Scientist: A phenylalanine on a loop, two places along from an arginine, marks this site on a DddA-like double-stranded DNA deaminase toxin from Amycolatopsis. The binder is an antibody Fv, with heavy (HC) and light (LC) chains each numbered sequentially.

Target: MEQARQRVGRATAAGSEARGEWVRSDGWSVRVTSGLGDEHHDAVVRFARSSRLPPAVTRLARHVEVKVAVAMREQGLRDETVVIDRQICGTRPFDQAQPFTCDKYLARFLPPGARLRVVQADGTVATYTGQDEGSE

Starting Fv: VH: QVQLQESGPGLVAPSQSLSITCTVSGFSLTLYFVNWVRQPPGKGLEWLGMINVTGDTAYNSALKSRLSISKDNSKSQVFLKMNSLHTDDTARYYCARILLDDFDYWGQGTTVTVSS VL: DIVLTQSPASLSASVGETVTITCRASGNIDYYLAWYQQKQGKSPQLLVYYASDLEDGVPSRFSGSGSGTQYSLKINSLQPDDFGSYYCQHSYDGPLTFGGGTKLEIK

Co-folded model of the target and the binder:
């Protein structure tokens, strides 16, 4: 994890779009880009629309952790780790009251019962568990 | 179609109070924060404050003692009040919606002139 | 409060040129930086958020970069429609602040 954090920090400092690293459960590490214009972004947007999530939530499609969560659905993965170059949005005092944050919606993107560990820029780990899709 | 529209008094005397109403459509004030930003003639943008979905507010530190922001969710209106006006408060006043951390929709603004 | 210092304050350039505008923060803002374009007599328009992410409908010739306290907006192959004023804004903590602006004029 520390080496992945250092690689992500170097990529961000160099201005690279590869601002996350998916440390996959299958033993591979994959660089993940933040922002628009890639297949992961498009998959998140499709999922959010088909699931009738609030339209504002599609803006979260730019985030590495949300891209990985939807990719876990697509690949049938249930226990994964991702390293990101920043703190998870919605976890600061300033943005905790925002309703459409990664902190509030990651569980909705994850497969039900699946687990994603997000290693933040400060080295802390936040763990998210997929929410039941059948809730009323 | 998201819209914000400011309505204000136009001309206000020094030492009086300013009241501006932002009327929004196309979104709910229970789901989005609204911010106030002003721009004096020929100058840059200055953030004034915001009101969150539960009605909590934050203000520009230099202006905090003179500002009050409130809203009426049922009328889709956000209100800005500024007390003790001086001529330096002459500006175009905008309301803007925040999504996450940035202003994705702005009103067209309303000009307020503070003059005797 | 975090102060944003934009440079240059004004800039003249020709259509087809590439320009870079910088925004320096007085403290770490951890990518919570947005860029806005404002044309004469109009409201600001969001271009870039989270330091590097383009708002929908913004041409790819705009790009943002930076980290920590140093951020830039780059405009490749300037078009006539790109002339106007540009502002950075942070949302790292309250109060929010804007940079002083950069006026981009046709040469």
């Amino acid at each position: 994890m520390e080496q992945a954090r250092q690689r992500v920090g170097r990529a961000t400092a160099a201005g690279s779009e590869a601002r996350g690293e998916w440390v996959r459960s299958d033993g591979w590490s994959v660089r993940v880009t933040s922002g628009l214009g890639d297949e992961h972004h498009d998959a998140v947007v499709r999922f959010a629309r088909s699931s009738r999530l609030p339209p504002a939530v599609t803006r979260l499609a730019r985030h590495v952790e949300v891209k990985v969560a939807v990719a876990m659905r697509e690949q049938g993965l249930r226990d994964e780790t991702v390293v990101i170059d920043r703190q998870i949005c919605g976890t600061r005092p300033f943005d905790q009251a925002q309703p459409f944050t990664c902190d509030k919606y990651l569980a909705r993107f994850l497969p039900p019962g699946a687990r994603l560990r997000v290693v933040q820029a400060d080295g802390t780990v936040a763990t998210y568990t997929g929410q039941d899709e059948g809730s009323e | 179609q998201v819209q914000l529209q400011e309505s204000g008094p136009g001309l206000v005397a020094p030492s009086q109070s300013l009241s501006i109403t932002c009327t929004v459509s196309g979104f709910s004030l229970t789901l989005y924060f609204v911010n106030w930003v002003r721009q004096p003639p020929g100058k840059g943008l200055e953030w004034l404050g915001m009101i969150n979905v539960t009605g909590d507010t934050a203000y520009n530190s230099a202006l905090k003692s003179r500002l009050s922001i409130s809203k009426d969710n049922s009328k889709s209106q956000v209100f800005l009040k500024m007390n003790s006006l001086h001529t330096d408060d002459t500006a175009r006043y905008y309301c803007a919606r925040i999504l996450l951390d940035d202003f994705d929709y702005w009103g067209q603004g309303t000009t307020v002139t503070v003059s005797s | 409060d975090i102060v944003l210092t934009q440079s240059p304050a004004s800039l003249s350039a020709s259509v087809g040129e590439t320009v870079t505008i910088t925004c320096r923060a007085s403290g770490n803002i951890d990518y919570y930086l947005a860029w806005y374009q404002q044309k004469q007599g109009k409201s600001p328009q969001l271009l870039v958020y989270y330091a590097s992410d383009l708002e929908d409908g913004v041409p790819s010739r705009f790009s943002g970069s930076g980290s920590g306290t140093q951020y830039s907006l780059k405009i490749n192959s300037l078009q006539p429609d790109d002339f106007g004023s540009y502002y950075c804004q942070h949302s790292y903590d309250g109060p929010l602040t804007f940079g002083g602006g950069t006026k981009l004029e046709i040469k």

How do they meet?

Colleague: Every structure and outcome here is computed, and nothing is measured. That phenylalanine, target Phe94, lies against HC Met50 and LC Leu96. HC residues 31 to 33 cover target Ala97, Gln98 and Phe100. HC Asp101 forms a salt bridge with target Arg92, while HC Asp102 and LC Glu55 pair with target Arg59.

Scientist: What does LC D53S do?

Colleague: It underperforms the starting design in silico. In CDR-L2, Asp53 rests against target Arg62, and with serine the complex cannot be modelled reliably. Negative charge may matter beside that arginine, even without a salt bridge.

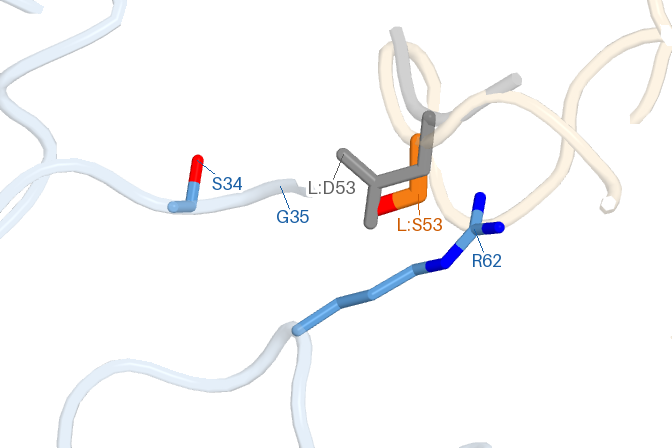
LC D53S is shown near target Ser34, Gly35 and Arg62, with the old side chain gray, the new one orange and target residues blue. Each close-up shows one of several predicted models, with close polar atoms joined by dashes; the discussion ignores those that don't recur across predictions.

Scientist: And HC F33L/D102V with LC Y32F?

Colleague: That is computed to be strongly unfavorable, with no dependable placement. The changes remove a CDR-H1 ring from target Ala97 and Gln98, a CDR-H3 salt bridge to target Arg59, and a CDR-L1 hydrogen bond to target Arg92. Any of these losses could be responsible.

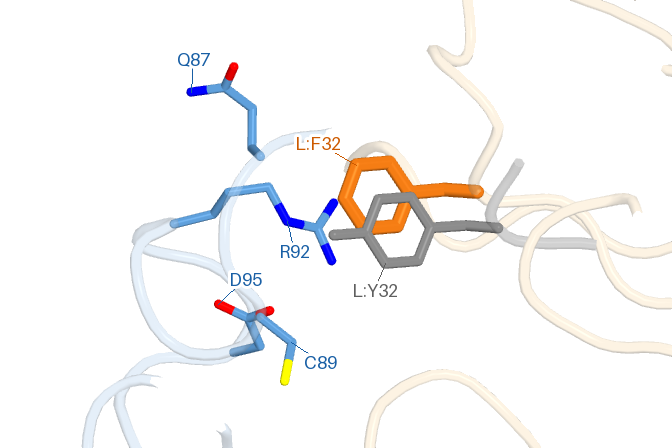
LC Y32F is shown with target Gln87, Cys89, Arg92 and Asp95.

Scientist: How about HC F33I with LC Y31G/Y32R/D53S?

Colleague: This variant underperforms in silico, and its binding mode is unresolved. It gives up three aromatic rings, including LC Tyr31, which lies against target Thr12, Asp85 and Arg86. It also repeats D53S, already unfavorable alone, so the other changes cannot be judged separately.

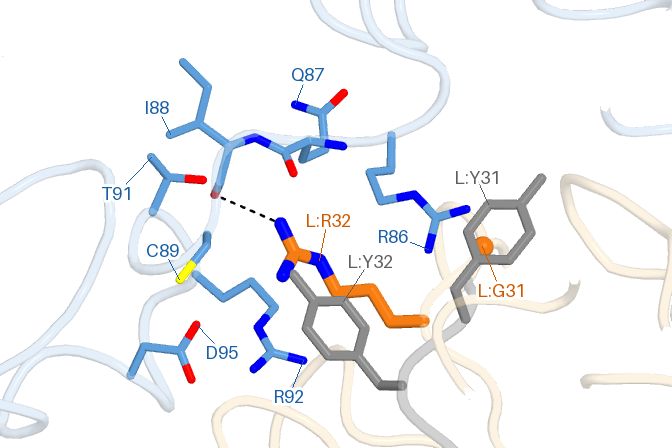
LC Y32R and Y31G appear near target Arg86, Gln87 and Arg92.

Scientist: What about HC L31K with LC Y49R/Y92F/D93I?

Colleague: It underperforms badly in silico and finds no convincing fit. In the incumbent, still the starting design, HC Leu31 touches target Phe100 and LC framework residue Tyr49 lies against target Arg59 and Arg62. Arginine there could repel both. In CDR-L3, Tyr92 bonds to target Arg92 through its backbone and Asp93 is peripheral, so those changes look less suspect.

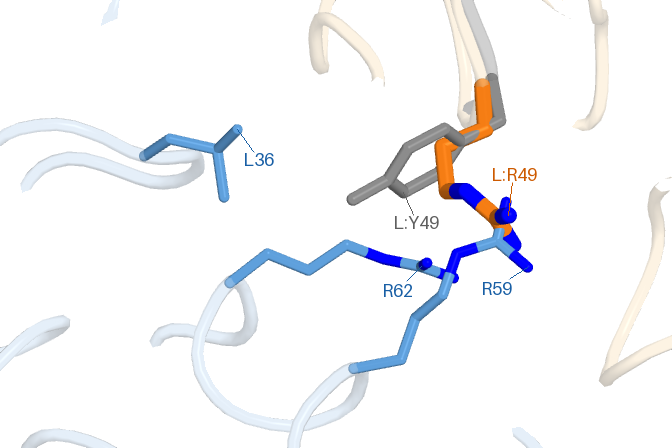
LC Y49R, laid onto the earlier design's pose, is shown with target Leu36, Arg59 and Arg62.

Scientist: Suppose we take HC L31P/D102N with LC D93I?

Colleague: The combination is computed to be unfavorable, and the pose is uncertain. Proline constrains the CDR-H1 backbone beside target Phe100. Asparagine keeps the shape of HC Asp102 but lacks the charge that pairs with target Arg59. Either could hurt, as could losing the acid at LC 93.

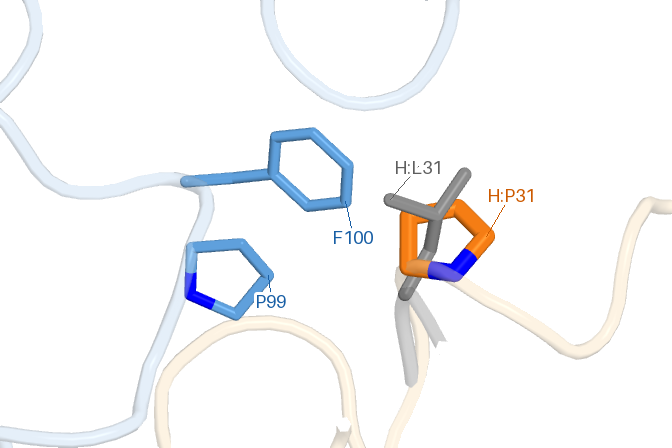
HC L31P is shown beside target Pro99 and Phe100.

Scientist: How does HC Y32F/F33Y with LC Y32R/D93N fare?

Colleague: It outperforms the start in silico and becomes the incumbent. HC Tyr33 keeps the ring contact with target Ala97 and Gln98 and adds hydrogen bonds to the backbone of target Phe94 and Gln98. HC Phe32 stays against target Phe100 but leaves Ala56, which HC Leu99 now reaches. LC Arg32 lies along target Arg92 despite their like charges, without the tyrosine's hydrogen bond, and LC Asn93 remains peripheral. The new hydroxyl is a plausible explanation, but all four changes arrive together.

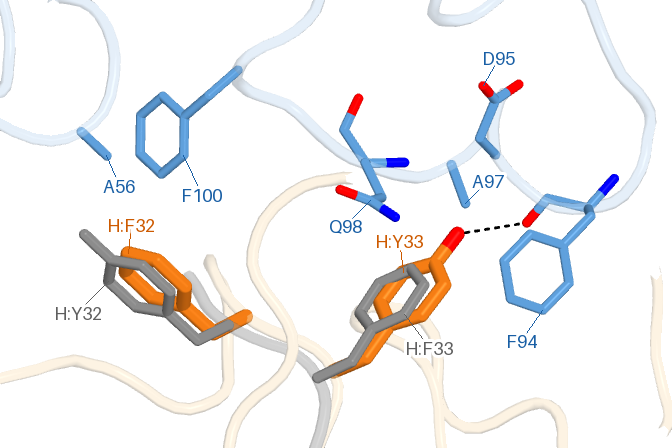
HC F33Y and Y32F are shown with target Ala56, Phe94, Ala97, Gln98 and Phe100.

Scientist: What happens with HC I98D?

Colleague: On its own, it is computed to be highly unfavorable, leaving no trustworthy complex. Ile98 in CDR-H3 only grazes target Phe94, so lost contact explains little. Perhaps isoleucine supports the loop, or a charge is costly in such nonpolar surroundings.

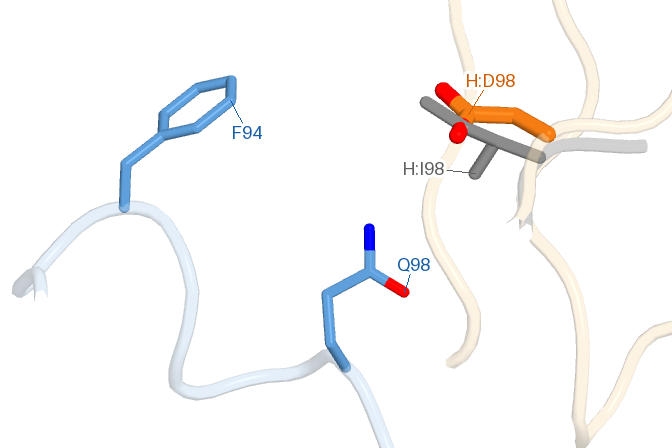
HC I98D is shown near target Phe94 and Gln98.

Scientist: And HC Y33W/L100M with LC D30Q/Y92Q?

Colleague: The variant underperforms the incumbent in silico. HC Trp33 still covers target Ala97 and Gln98 but loses the hydrogen bonds. In CDR-H3, Met100 reaches target Arg59, Leu60, His63 and Cys89, giving up the leucine's contact with Thr101 and its backbone bond to Gln98. LC Gln92 loses the bond to target Arg92, while LC 30 stays marginal. New contacts, including a salt bridge from HC Asp104 to target Arg59, apparently fail to compensate.

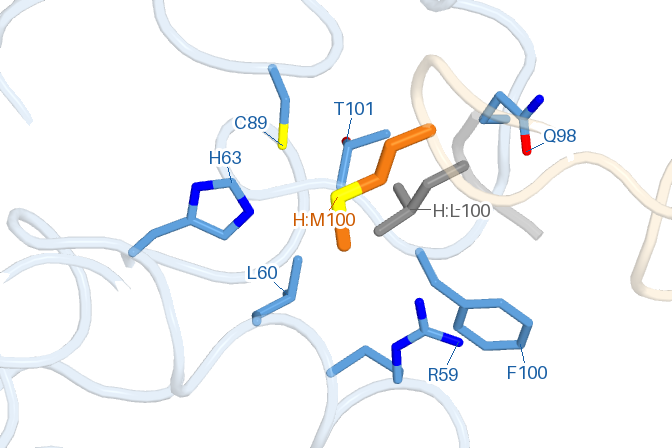
HC L100M is shown among target Arg59, Leu60, His63, Cys89, Gln98 and Thr101.

Scientist: Where does HC F32W with LC D53R/L54G/Y92T land?

Colleague: It underperforms by a wide margin in silico, with no settled orientation. LC Asp53 forms a salt bridge with target Arg62 in the incumbent, so reversing its charge probably hurts, consistent with D53S. But the variant also enlarges the ring beside target Phe100, loosens CDR-L2 with glycine and removes a ring from target Arg92.

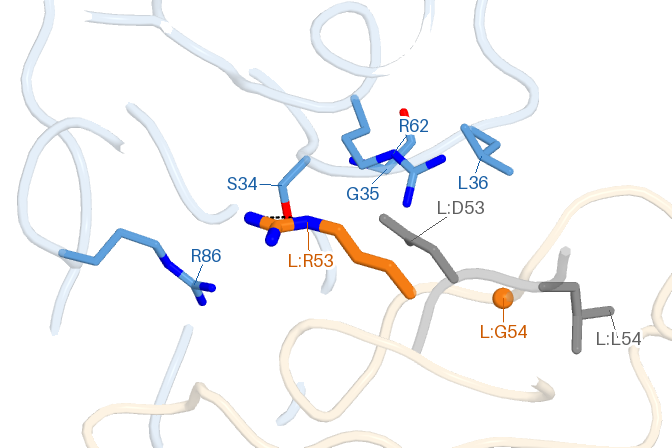
LC D53R and L54G appear with target Leu36, Arg62 and Arg86.

Scientist: What does HC L99V do?

Colleague: It is computed to be strongly unfavorable. Leu99 in CDR-H3 spans Ala56 and Arg59 on a target helix, whereas the shorter valine reaches only Arg59. Elsewhere, HC Arg97 comes close to that positive charge, and LC Tyr31 loses target Asp85 and Arg86. Leucine's shape seems to help seat the whole Fv.

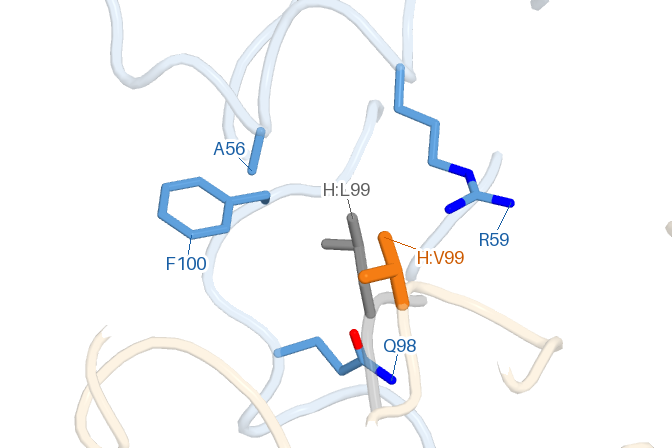
HC L99V is shown with target Ala56, Arg59, Gln98 and Phe100.

Scientist: How about LC R32S/Y49F/Y92S?

Colleague: That underperforms heavily in silico, and the Fv cannot be placed with confidence. Small serines replace two large side chains lying against target Arg92, which may leave it poorly enclosed. Position 49 also loses its hydroxyl near target Arg59 and Arg62, an effect we cannot separate.

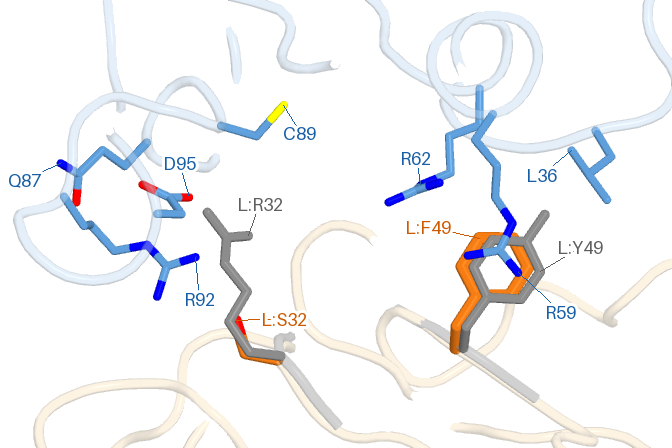
LC R32S and Y49F, laid onto the earlier design's pose, are shown with target Arg59, Arg62 and Arg92.

Scientist: And HC Y33V/L99Y with LC Y31N/E55A?

Colleague: The set is computed to be very unfavorable and yields no reliable model. Valine lacks the ring and hydroxyl of HC Tyr33, and tyrosine may crowd the helix where HC Leu99 fits. The changes also remove LC Tyr31, hydrogen-bonded to target Arg19 and Asp85, and the salt bridge from LC Glu55 to target Arg59.

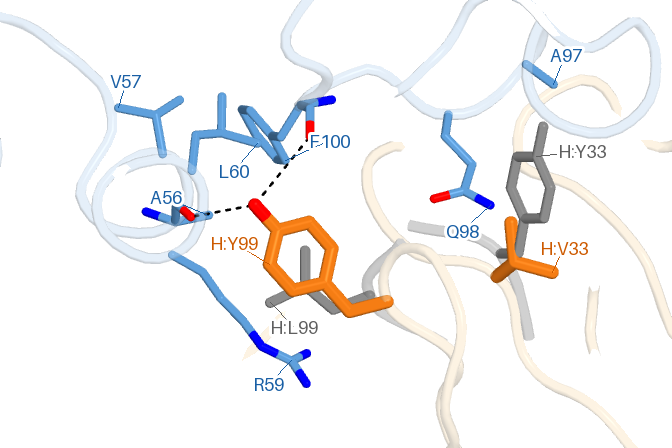
HC L99Y and Y33V are shown with target Ala56, Arg59, Ala97 and Gln98.

Scientist: What about HC Y33F/D101G with LC R32Y?

Colleague: It underperforms in silico. HC Phe33 keeps its contact with target Ala97 and Gln98 without the hydrogen bonds, and LC Tyr32 still lies against target Arg92. Glycine also abolishes the salt bridge from HC Asp101 to that arginine, so this is no clean test of the Tyr33 hydroxyl.

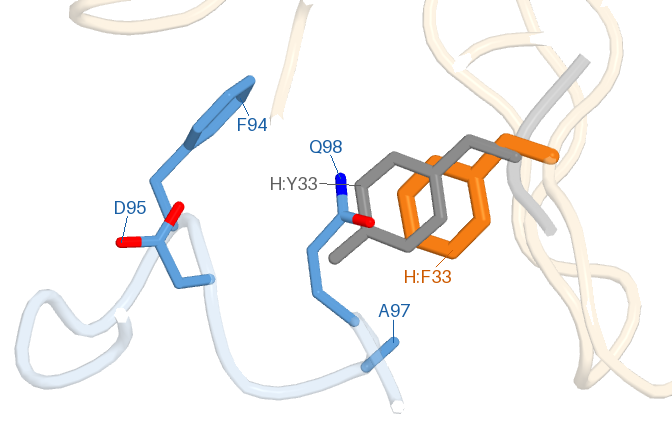
HC Y33F is shown with target Phe94, Asp95, Ala97 and Gln98.

Scientist: How does LC Y49D fare?

Colleague: This change is computed to be favorable and is carried forward. Where the framework tyrosine simply rests against target Arg59 and Arg62, aspartate forms salt bridges with both. LC Glu55 also gains a bridge to Arg62, while LC Asp53 loses its own. Complementing the helix's positive charge is the likely benefit, which fits the poor showing of the variants carrying arginine or phenylalanine here.

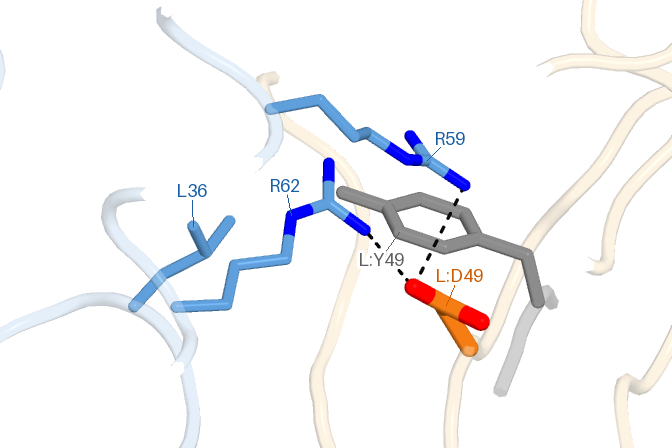
LC Y49D is shown with target Leu36, Arg59 and Arg62.

Scientist: And HC N52T/A58G with LC L96T?

Colleague: It outperforms the incumbent in silico, and all three changes are kept. In CDR-H2, Thr52 drops a faint contact with target Ala97, and position 58 has no lasting contact before or after. In CDR-L3, Thr96 gives up leucine's contact with target Phe94, which now meets HC Tyr33 and LC Pro95. That repacking may help, but the contacts don't clearly explain the gain.

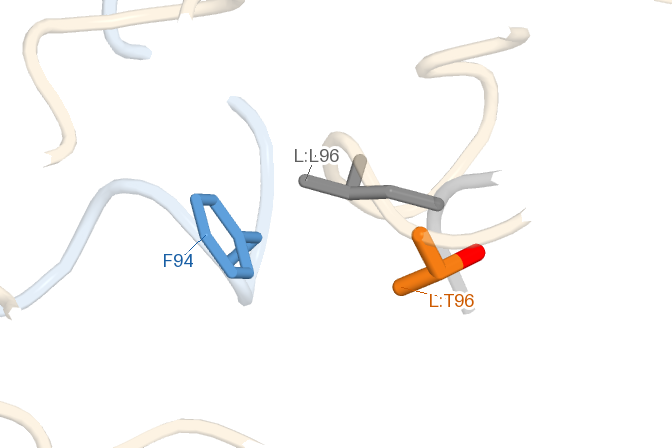
LC L96T is shown near target Phe94.

Scientist: Which design is best overall?

Colleague: That last variant, which far outperforms the start in silico and has a confidently predicted interface. It carries HC Y32F/F33Y/N52T/A58G and LC Y32R/Y49D/D93N/L96T.

Final Fv: VH: QVQLQESGPGLVAPSQSLSITCTVSGFSLTLFYVNWVRQPPGKGLEWLGMITVTGDTGYNSALKSRLSISKDNSKSQVFLKMNSLHTDDTARYYCARILLDDFDYWGQGTTVTVSS VL: DIVLTQSPASLSASVGETVTITCRASGNIDYRLAWYQQKQGKSPQLLVDYASDLEDGVPSRFSGSGSGTQYSLKINSLQPDDFGSYYCQHSYNGPTTFGGGTKLEIK

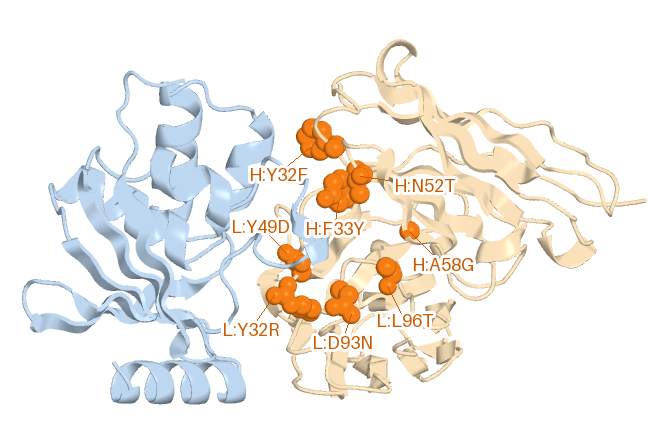
The whole final complex is shown with the target pale blue, the binder pale orange and side chains that differ from the start as orange spheres.

Scientist: So what does this target want from a binder?

Colleague: The predictions favor acids facing its arginines. In the final model, LC Asp49 pairs with target Arg62, LC Glu55 with Arg59 and Arg62, and LC Asp53 with Arg19 and Arg86. HC Asp101 pairs with target Arg92, and HC Asp102 with Arg59. LC Arg32 is a tolerated exception beside target Arg92.

Along the target loop from Phe94 to Thr101, they favor nonpolar side chains: leucine at HC 31 and 100, phenylalanine at HC 32, and tyrosine at HC 33, whose hydroxyl can bond to the target backbone. That support comes from combined changes. Single changes give firmer evidence for aspartate at LC 49 and 53, isoleucine at HC 98 and leucine at HC 99. The predictions argue against putting an acid at HC 98, shortening HC Leu99, or stripping negative charge from the surface facing target Arg59 and Arg62.